Scientist: The target is a putative Se/S carrier protein-like domain-containing protein from bacteria, possibly just one domain of it. The binder is a nanobody.

Target sequence: MKFERYIYLMVRDGLIIFNSVHKVMSAEKYLKSCGVNAKVMPVPRQLSSDCGLALVFPLDELEVTRTVLAEPEYAEHSLYALEAGGEYRLMR

Starting nanobody: QVQLQESGGGLVEAGGSLRLSCLGSGLISEVYDYGWFRQAPGKEREFVASINRRGTITNYADSVKGRFTISRDNAKNTVYLQMSSLKPEDTAVYYCAGKELIEPLVWGQGTQVTVSS

Predicted complex (target, then binder):
Amino acid sequence: MKFERYIYLMVRDGLIIFNSVHKVMSAEKYLKSCGVNAKVMPVPRQLSSDCGLALVFPLDELEVTRTVLAEPEYAEHSLYALEAGGEYRLMR
Amino acid sequence: QVQLQESGGGLVEAGGSLRLSCLGSGLISEVYDYGWFRQAPGKEREFVASINRRGTITNYADSVKGRFTISRDNAKNTVYLQMSSLKPEDTAVYYCAGKELIEPLVWGQGTQVTVSS
């Protein structure tokens, strides 16, 4: 608990959920080619009870990430920030 | 894994300066943010400063703004904390921390800073 409180005082994790696994995999490759070191992970259960994959990325790379997400292929997505206490907060 | 080792602590008079170093080794490409924290005896560990991987974003605790500067040298895999105008209240063990995606923070062993009046 104490260690996790300090995490939000540093660069936080961002999370992207797409509507297909293919989009997750292609977005990971695209983001990495743009210098954003994204990783695939299971969708956190607080956000979905269904099995699925999401991308996690460093939130200080948000501007580059949004440029990638603006492509028509990735228009349908949900974007979150990891908050103190382990909650994900939906971002605009 | 990532390993962090602090150095540069010591005894210094109030008003003086000291530079701490944090050497990273191992899978350092996985670290997105480095930070300095400090802990005085009997107190909770507190945030001091952070710097992102690119070195373009820095953050400071209000208590150290204008006195401390965090920086990094990518060629040496080292993060620095330049401390100036030191006060007795800055006396603490200083810890370097690294942030990876999803993972708990990686901590160094700490270096003691003692500021005498």

Where is the site?

Colleague: It spans the target's helical stretch around Tyr6, the loop holding Met10 and Val11, and strands carrying Asp13, Lys39, Met41 and Val56 to Pro58, with Asp60 and Glu61 just beyond. All structures and outcomes here are computed, and none comes from an assay. Numbering is sequential along each chain, with no antibody scheme.

Scientist: Each mutant is compared with the parent sequence, the best nanobody so far. Assess whether Tyr34 to Ala, Arg54 to Pro and Ile102 to Thr together damage binding.

Colleague: They do; predicted binding suffers badly, and no reliable pose emerges. In the parent, CDR1's Tyr34 grazes the target's Met10, and CDR2's Arg54 forms a salt bridge with its Glu61. CDR3's Ile102 rests on the target's Met41 and Val56 and hydrogen-bonds through its backbone to Asp13. No single mutation can be blamed.

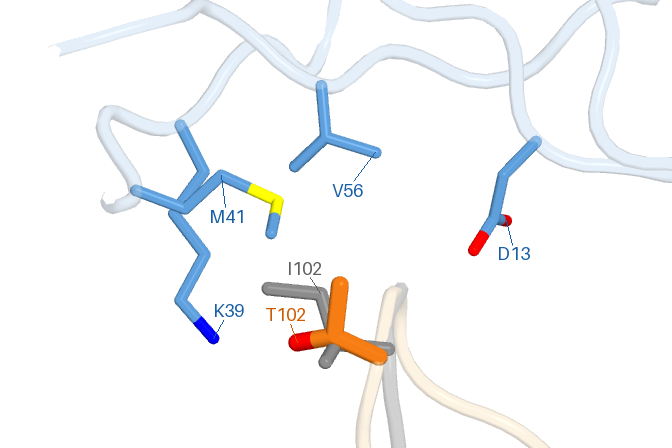
Ile102 to Thr near Asp13, Met41 and Val56, with the old side chain gray, the new one orange and target residues blue. Throughout, dashed lines are the polar contacts of just the one model drawn; some don't hold up in repeat predictions, and the text doesn't count them.

Scientist: Suppose Ile102 to Pro were present. Would this be a poorer binder?

Colleague: Yes, a poorer one, as modelled. Proline only brushes the target's Asp13 and Val56, losing the hydrogen bond and the Met41 contact. It has no backbone NH to donate and little reach, which may explain both losses.

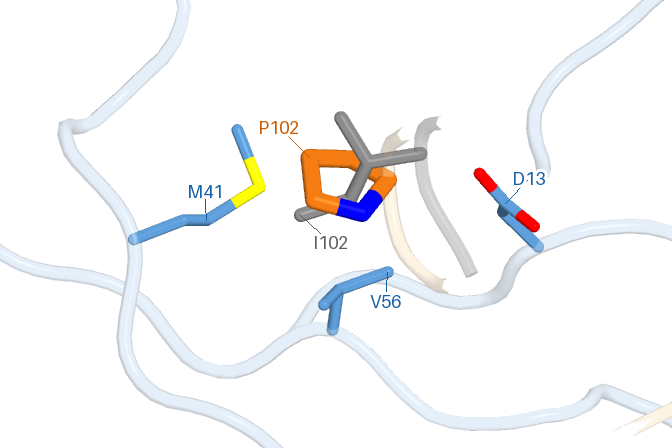
Ile102 to Pro, with the target's Asp13, Met41 and Val56.

Scientist: Does the mutant with Gly35 to Ile, Arg54 to Gln and Ile102 to Val show enhanced affinity?

Colleague: No, predicted affinity is greatly diminished, with no dependable pose. Isoleucine adds bulk where CDR1's Gly35 skims the target's Met10, glutamine removes the charge facing Glu61, and valine shortens the side chain against Met41 and Val56. Any of these could contribute.

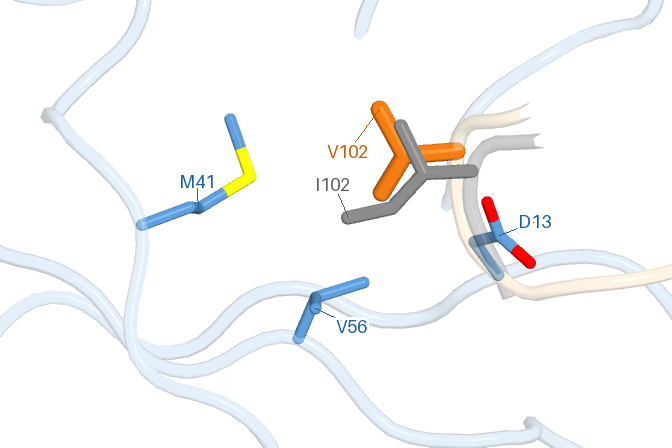
Ile102 to Val, with the target's Asp13, Met41 and Val56.

Scientist: Tyr34 to Trp, Gly35 to Ile and Leu101 to His: good idea or bad idea for binding?

Colleague: Bad idea; predicted binding drops steeply, and the complex has no convincing arrangement. The first two enlarge residues beside the target's Met10. The third puts a polar ring where CDR3's Leu101 nestles against the target's Lys39, Val56, Phe57 and Pro58, a largely greasy surface. Their effects can't be separated.

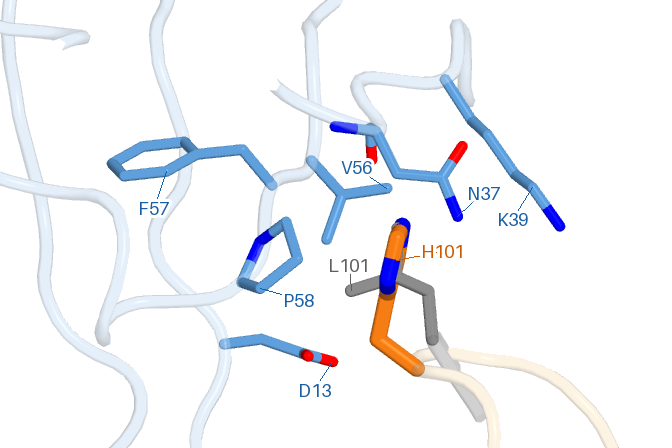
Leu101 to His, with the target's Lys39, Val56, Phe57 and Pro58.

Scientist: Would Ile102 to Arg leave the nanobody binding any differently?

Colleague: Yes, more weakly, by prediction. Arginine still lies against the target's Met41 and Val56, but the backbone hydrogen bond to Asp13 disappears, and no salt bridge replaces it. Proline loses that bond too, so isoleucine may help by packing in a way that keeps the backbone in place.

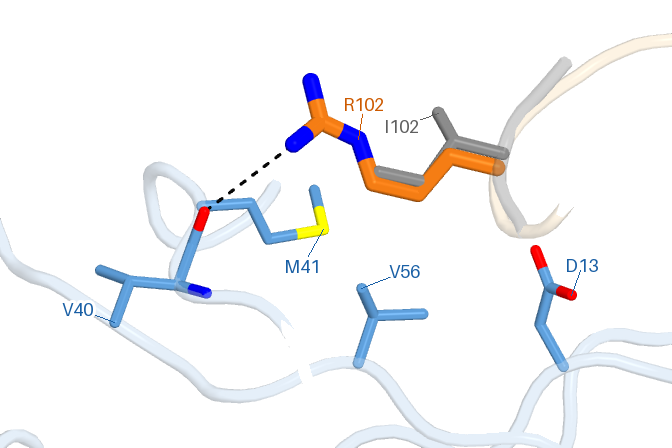
Ile102 to Arg, with the target's Asp13, Met41 and Val56.

Scientist: Tell me whether Ser29 to Thr, Asp33 to Ile and Leu101 to His gain or lose affinity together.

Colleague: They lose predicted affinity. In CDR1, Thr29 gives up a glancing contact with the target's Asn37, while Ile33 loses aspartate's packing on Met10 and Val11 and its hydrogen bond to the Val11 backbone. His101 keeps leucine's partners, and both it and the binder's Glu30 gain hydrogen bonds to Asn37. However, the nanobody's framework loses contacts with the target's Arg5, Tyr6 and Met10, so the local gains seem to come at a wider cost.

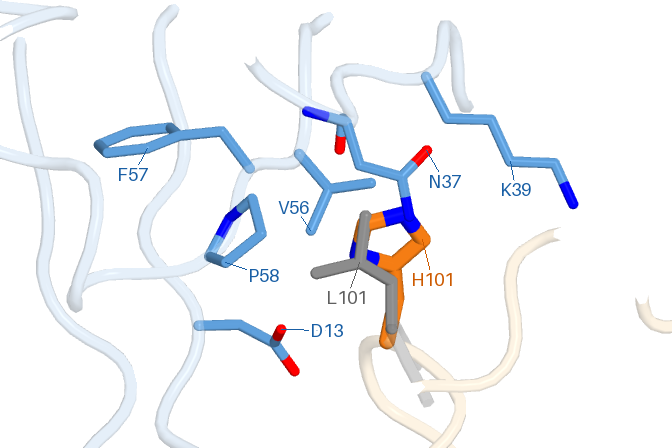
Leu101 to His, with the target's Asn37, Lys39, Val56, Phe57 and Pro58.

Scientist: Assess whether Arg54 to Asp damages binding.

Colleague: It does; predicted binding suffers. Arginine lies along the target's Glu61 and pairs with its charge, whereas aspartate makes no lasting contact. A short, negative side chain is probably a poor match for this acidic edge.

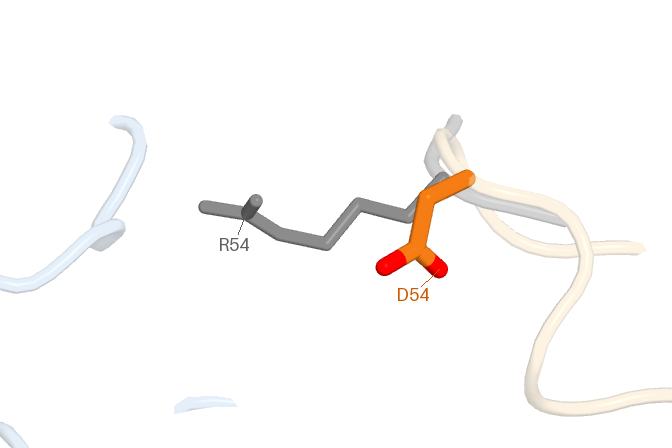
Arg54 to Asp, with the old binder laid onto the new pose and no target residue close enough to draw.

Scientist: Suppose Gly98 to Tyr were present. Would this be a poorer binder?

Colleague: Yes, it is predicted to be poorer. This CDR3 glycine just touches the target's Met10, and tyrosine finds no stable partner. The binder's Asp33 also ends up near the target's Asp60, so the added bulk may shift the fit and bring like charges together.

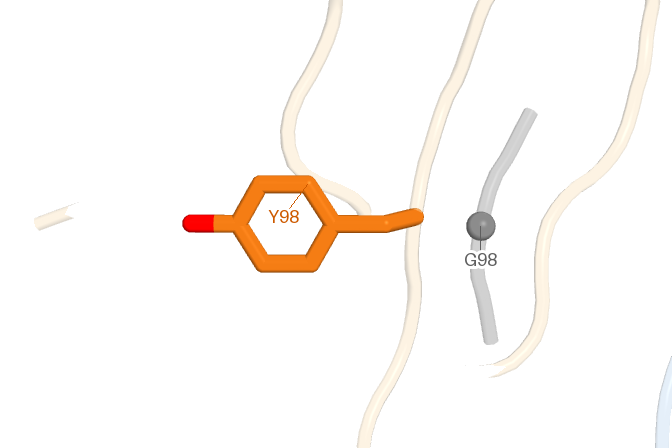
Gly98 to Tyr, with no target residue close enough to draw.

Scientist: Does the Glu30 to Pro mutant show enhanced affinity?

Colleague: No, predicted affinity is comparable, and the parent sequence stays. This CDR1 position loses its salt bridge with the target's Lys39, and proline makes no consistent contact. That bridge apparently adds little, as is common for charge pairs that compete with water.

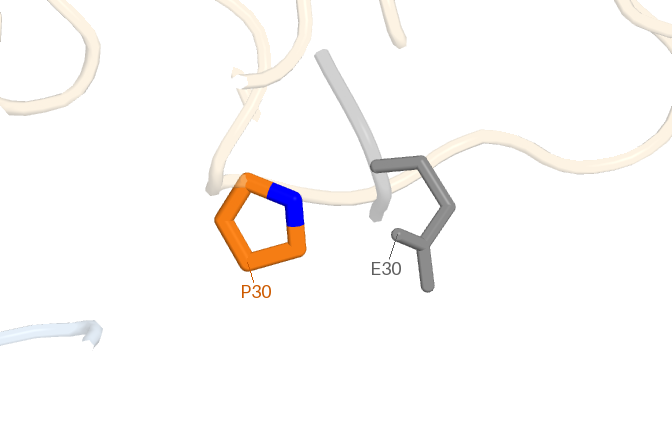
Glu30 to Pro, with the old binder laid onto the new pose and no target residue close enough to draw.

Scientist: Tyr32 to Ile, Arg53 to Gln and Glu103 to Asp: good idea or bad idea?

Colleague: Good idea; predicted affinity rises, and this becomes the parent sequence. CDR1's Tyr32 packs against the target's Pro58, while isoleucine also reaches Val11 and Asn37. Position 53 in CDR2 still only grazes the target's Asn37, and 103 in CDR3 its Ile7. The binder's Ser29 gains a backbone hydrogen bond to Asn37, and Arg54 bonds to the backbone of the target's Cys34. A snugger fit of the branched side chain is plausible, but no mutation is isolated.

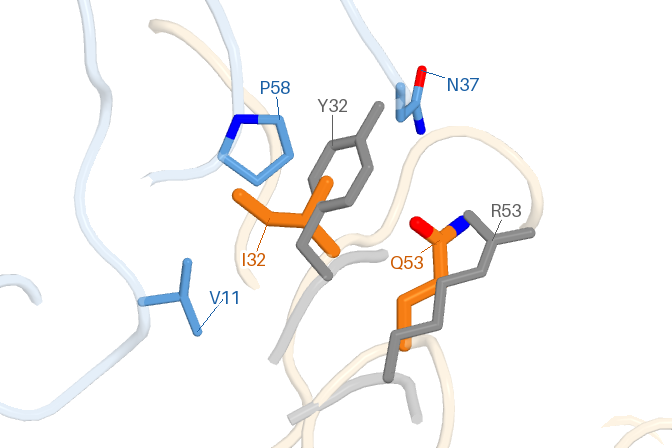
Tyr32 to Ile and Arg53 to Gln, with the target's Val11, Asn37 and Pro58.

Scientist: Would Asp33 to Pro leave it binding any differently?

Colleague: Yes, far more weakly in the prediction, with no trustworthy pose. Aspartate sits against the target's Met10 and Val11 and hydrogen-bonds to the Val11 backbone. Proline's side chain cannot make that bond, and its rigid ring may also distort CDR1.

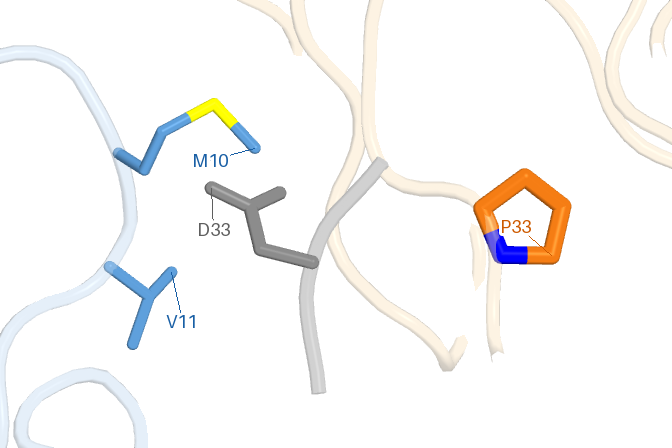
Asp33 to Pro, laid onto the earlier design's pose, with the target's Met10 and Val11.

Scientist: Tell me whether Ile32 to Leu, Ala97 to Tyr and Leu101 to Gly gain or lose affinity together.

Colleague: They lose a great deal of predicted affinity, and no credible pose remains. Leucine reshapes the contact with the target's Val11, Asn37 and Pro58, and tyrosine adds bulk where CDR3's Ala97 skims Met10. Glycine removes the side chain covering the target's Val56 to Pro58. That looks costly, though all three may matter.

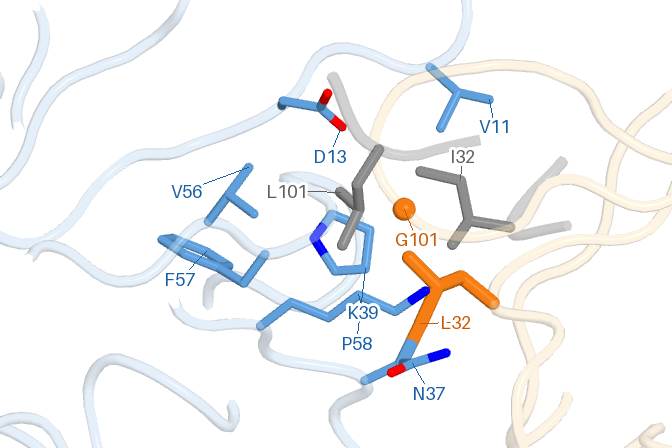
Leu101 to Gly and Ile32 to Leu, with the target's Val11, Asn37, Val56, Phe57 and Pro58.

Scientist: Assess whether Asp33 to Arg damages binding.

Colleague: It does; predicted binding suffers severely. Arginine keeps the packing on the target's Met10 and Val11 and gains a salt bridge with Asp60, but loses the bond to Val11's backbone. The binder's Ser29, Asn52 and Arg54 lose their hydrogen bonds to the target's Asn37, Asp60 and Cys34, respectively. New contacts from the binder's Gln53, Ile57 and Ile102 evidently don't make up for that.

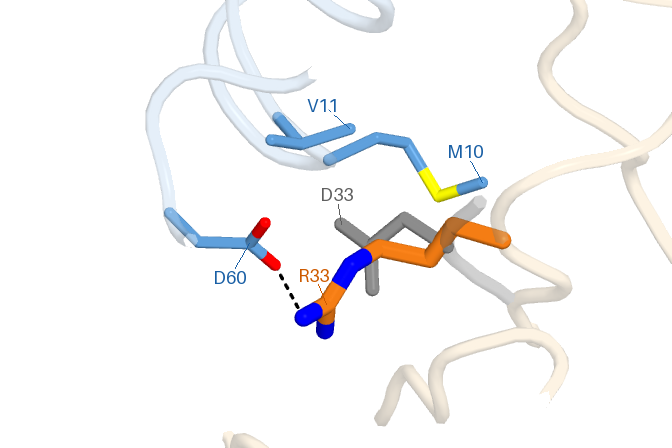
Asp33 to Arg, with the target's Met10, Val11 and Asp60.

Scientist: Suppose Tyr34 to Trp were present on its own. Would this be a poorer binder?

Colleague: No, a better one, as modelled, and it becomes the parent sequence. Both rings only brush the target's Met10, so the contacts don't explain the gain. Its earlier appearance alongside Gly35 to Ile and Leu101 to His shows how a group can conceal a useful mutation, although the parent also differs.

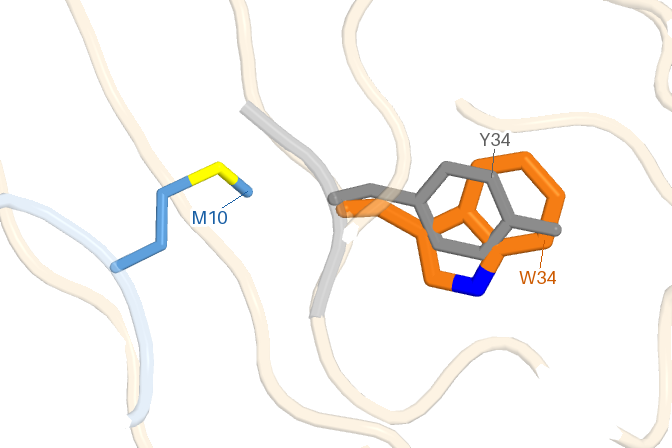
Tyr34 to Trp, with the target's Met10.

Scientist: Does the Leu105 to Asn mutant show enhanced affinity?

Colleague: No, predicted affinity is sharply diminished. This CDR3 leucine covers the target's Tyr6, Ile7 and Met10, while asparagine retains only Ile7. A small polar amide is probably a poor substitute on so hydrophobic a patch.

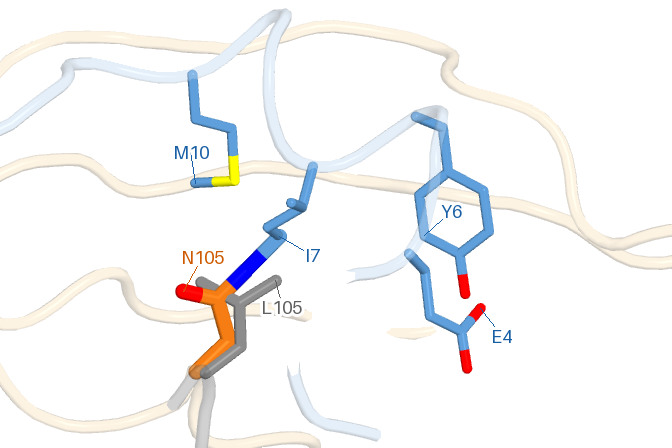
Leu105 to Asn, with the target's Tyr6, Ile7 and Met10.

Scientist: Asp33 to Glu, Gln53 to Arg and Arg54 to Gly: good idea or bad idea?

Colleague: Bad idea; predicted binding falls a long way. Glu33 preserves aspartate's contacts, and Arg53 packs more closely on the target's Asn37, but Gly54 loses both Glu61 and Cys34. The binder's Ser29 and Ile32 also lose contacts with Asn37, and its Arg45 loses a backbone hydrogen bond to the target's Tyr6. Removing Arg54 is a likely contributor, given the aspartate result there, but isn't isolated here.

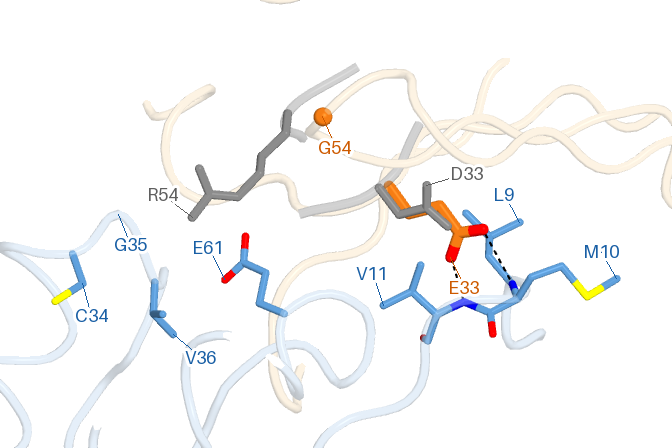
Asp33 to Glu and Arg54 to Gly, with the target's Met10, Val11, Cys34 and Glu61.

Scientist: Would Glu30 to Tyr, Asp33 to Asn and Leu105 to Tyr leave it binding any differently?

Colleague: Yes, much more weakly, by prediction. Tyr30 loses faint contacts with the target's Asn37 and Lys39, and Asn33 keeps its packing but drops the Val11 hydrogen bond. Tyr105 bonds to the backbone of the target's Tyr6 but leaves Ile7. The binder's Lys99 comes off Ile7 and Met10, and its Asn52 loses Asp60, which Ile57 now touches. The damage may be shared.

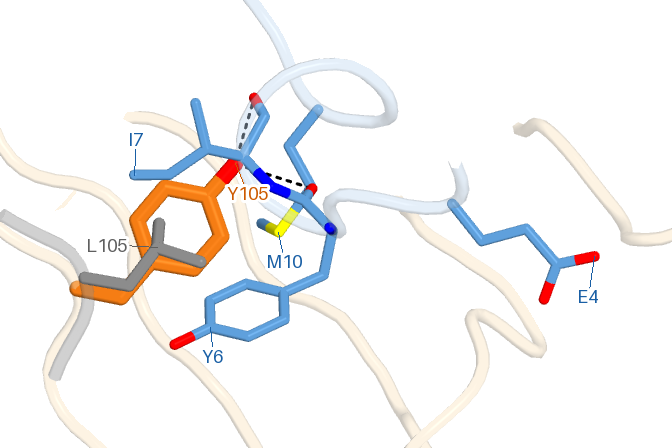
Leu105 to Tyr, with the target's Tyr6, Ile7 and Met10.

Scientist: Which design is best overall?

Colleague: The one carrying Tyr32 to Ile, Tyr34 to Trp, Arg53 to Gln and Glu103 to Asp. It is predicted to bind far better than the starting nanobody, with moderate confidence in the interface.

Final sequence: QVQLQESGGGLVEAGGSLRLSCLGSGLISEVIDWGWFRQAPGKEREFVASINQRGTITNYADSVKGRFTISRDNAKNTVYLQMSSLKPEDTAVYYCAGKELIDPLVWGQGTQVTVSS

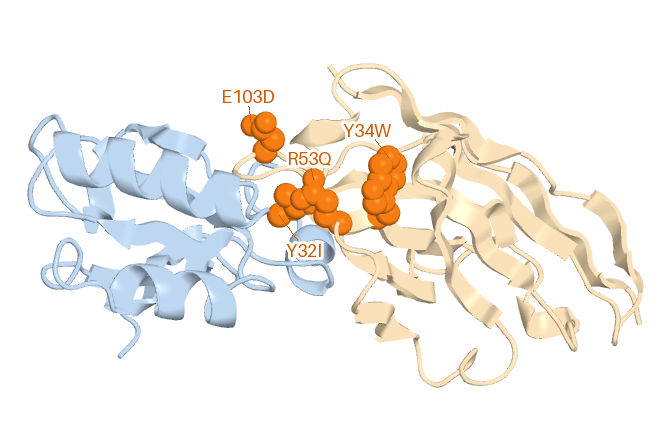
The final complex, with the target pale blue, the binder pale orange and side chains that differ from the start as orange spheres.

Scientist: What does this target want from a binder?

Colleague: The predictions favor aliphatic side chains on its hydrophobic patches: Leu105 on the target's Tyr6, Ile7 and Met10, and Ile102 on its Met41 and Val56, with the backbone bonded to Asp13. Leu101 and Ile32 around the target's Pro58 fit that pattern, though neither is changed alone. They also favor a short hydrogen-bond acceptor, Asp33, at the target's Val11 backbone, a long positive Arg54 at its Glu61, and tryptophan at binder position 34, for reasons that remain unclear.

The binder's Lys99 and Asn52 and its framework residues Phe37, Glu44, Arg45, Phe47 and Trp107 also form the modelled interface, but their preferences are untested. Its Glu30 seems dispensable. The predictions argue against proline or arginine at binder positions 33 and 102, negative charge at 54, bulk at 98 and a small polar residue at 105, and against gaining a salt bridge at the expense of established hydrogen bonds.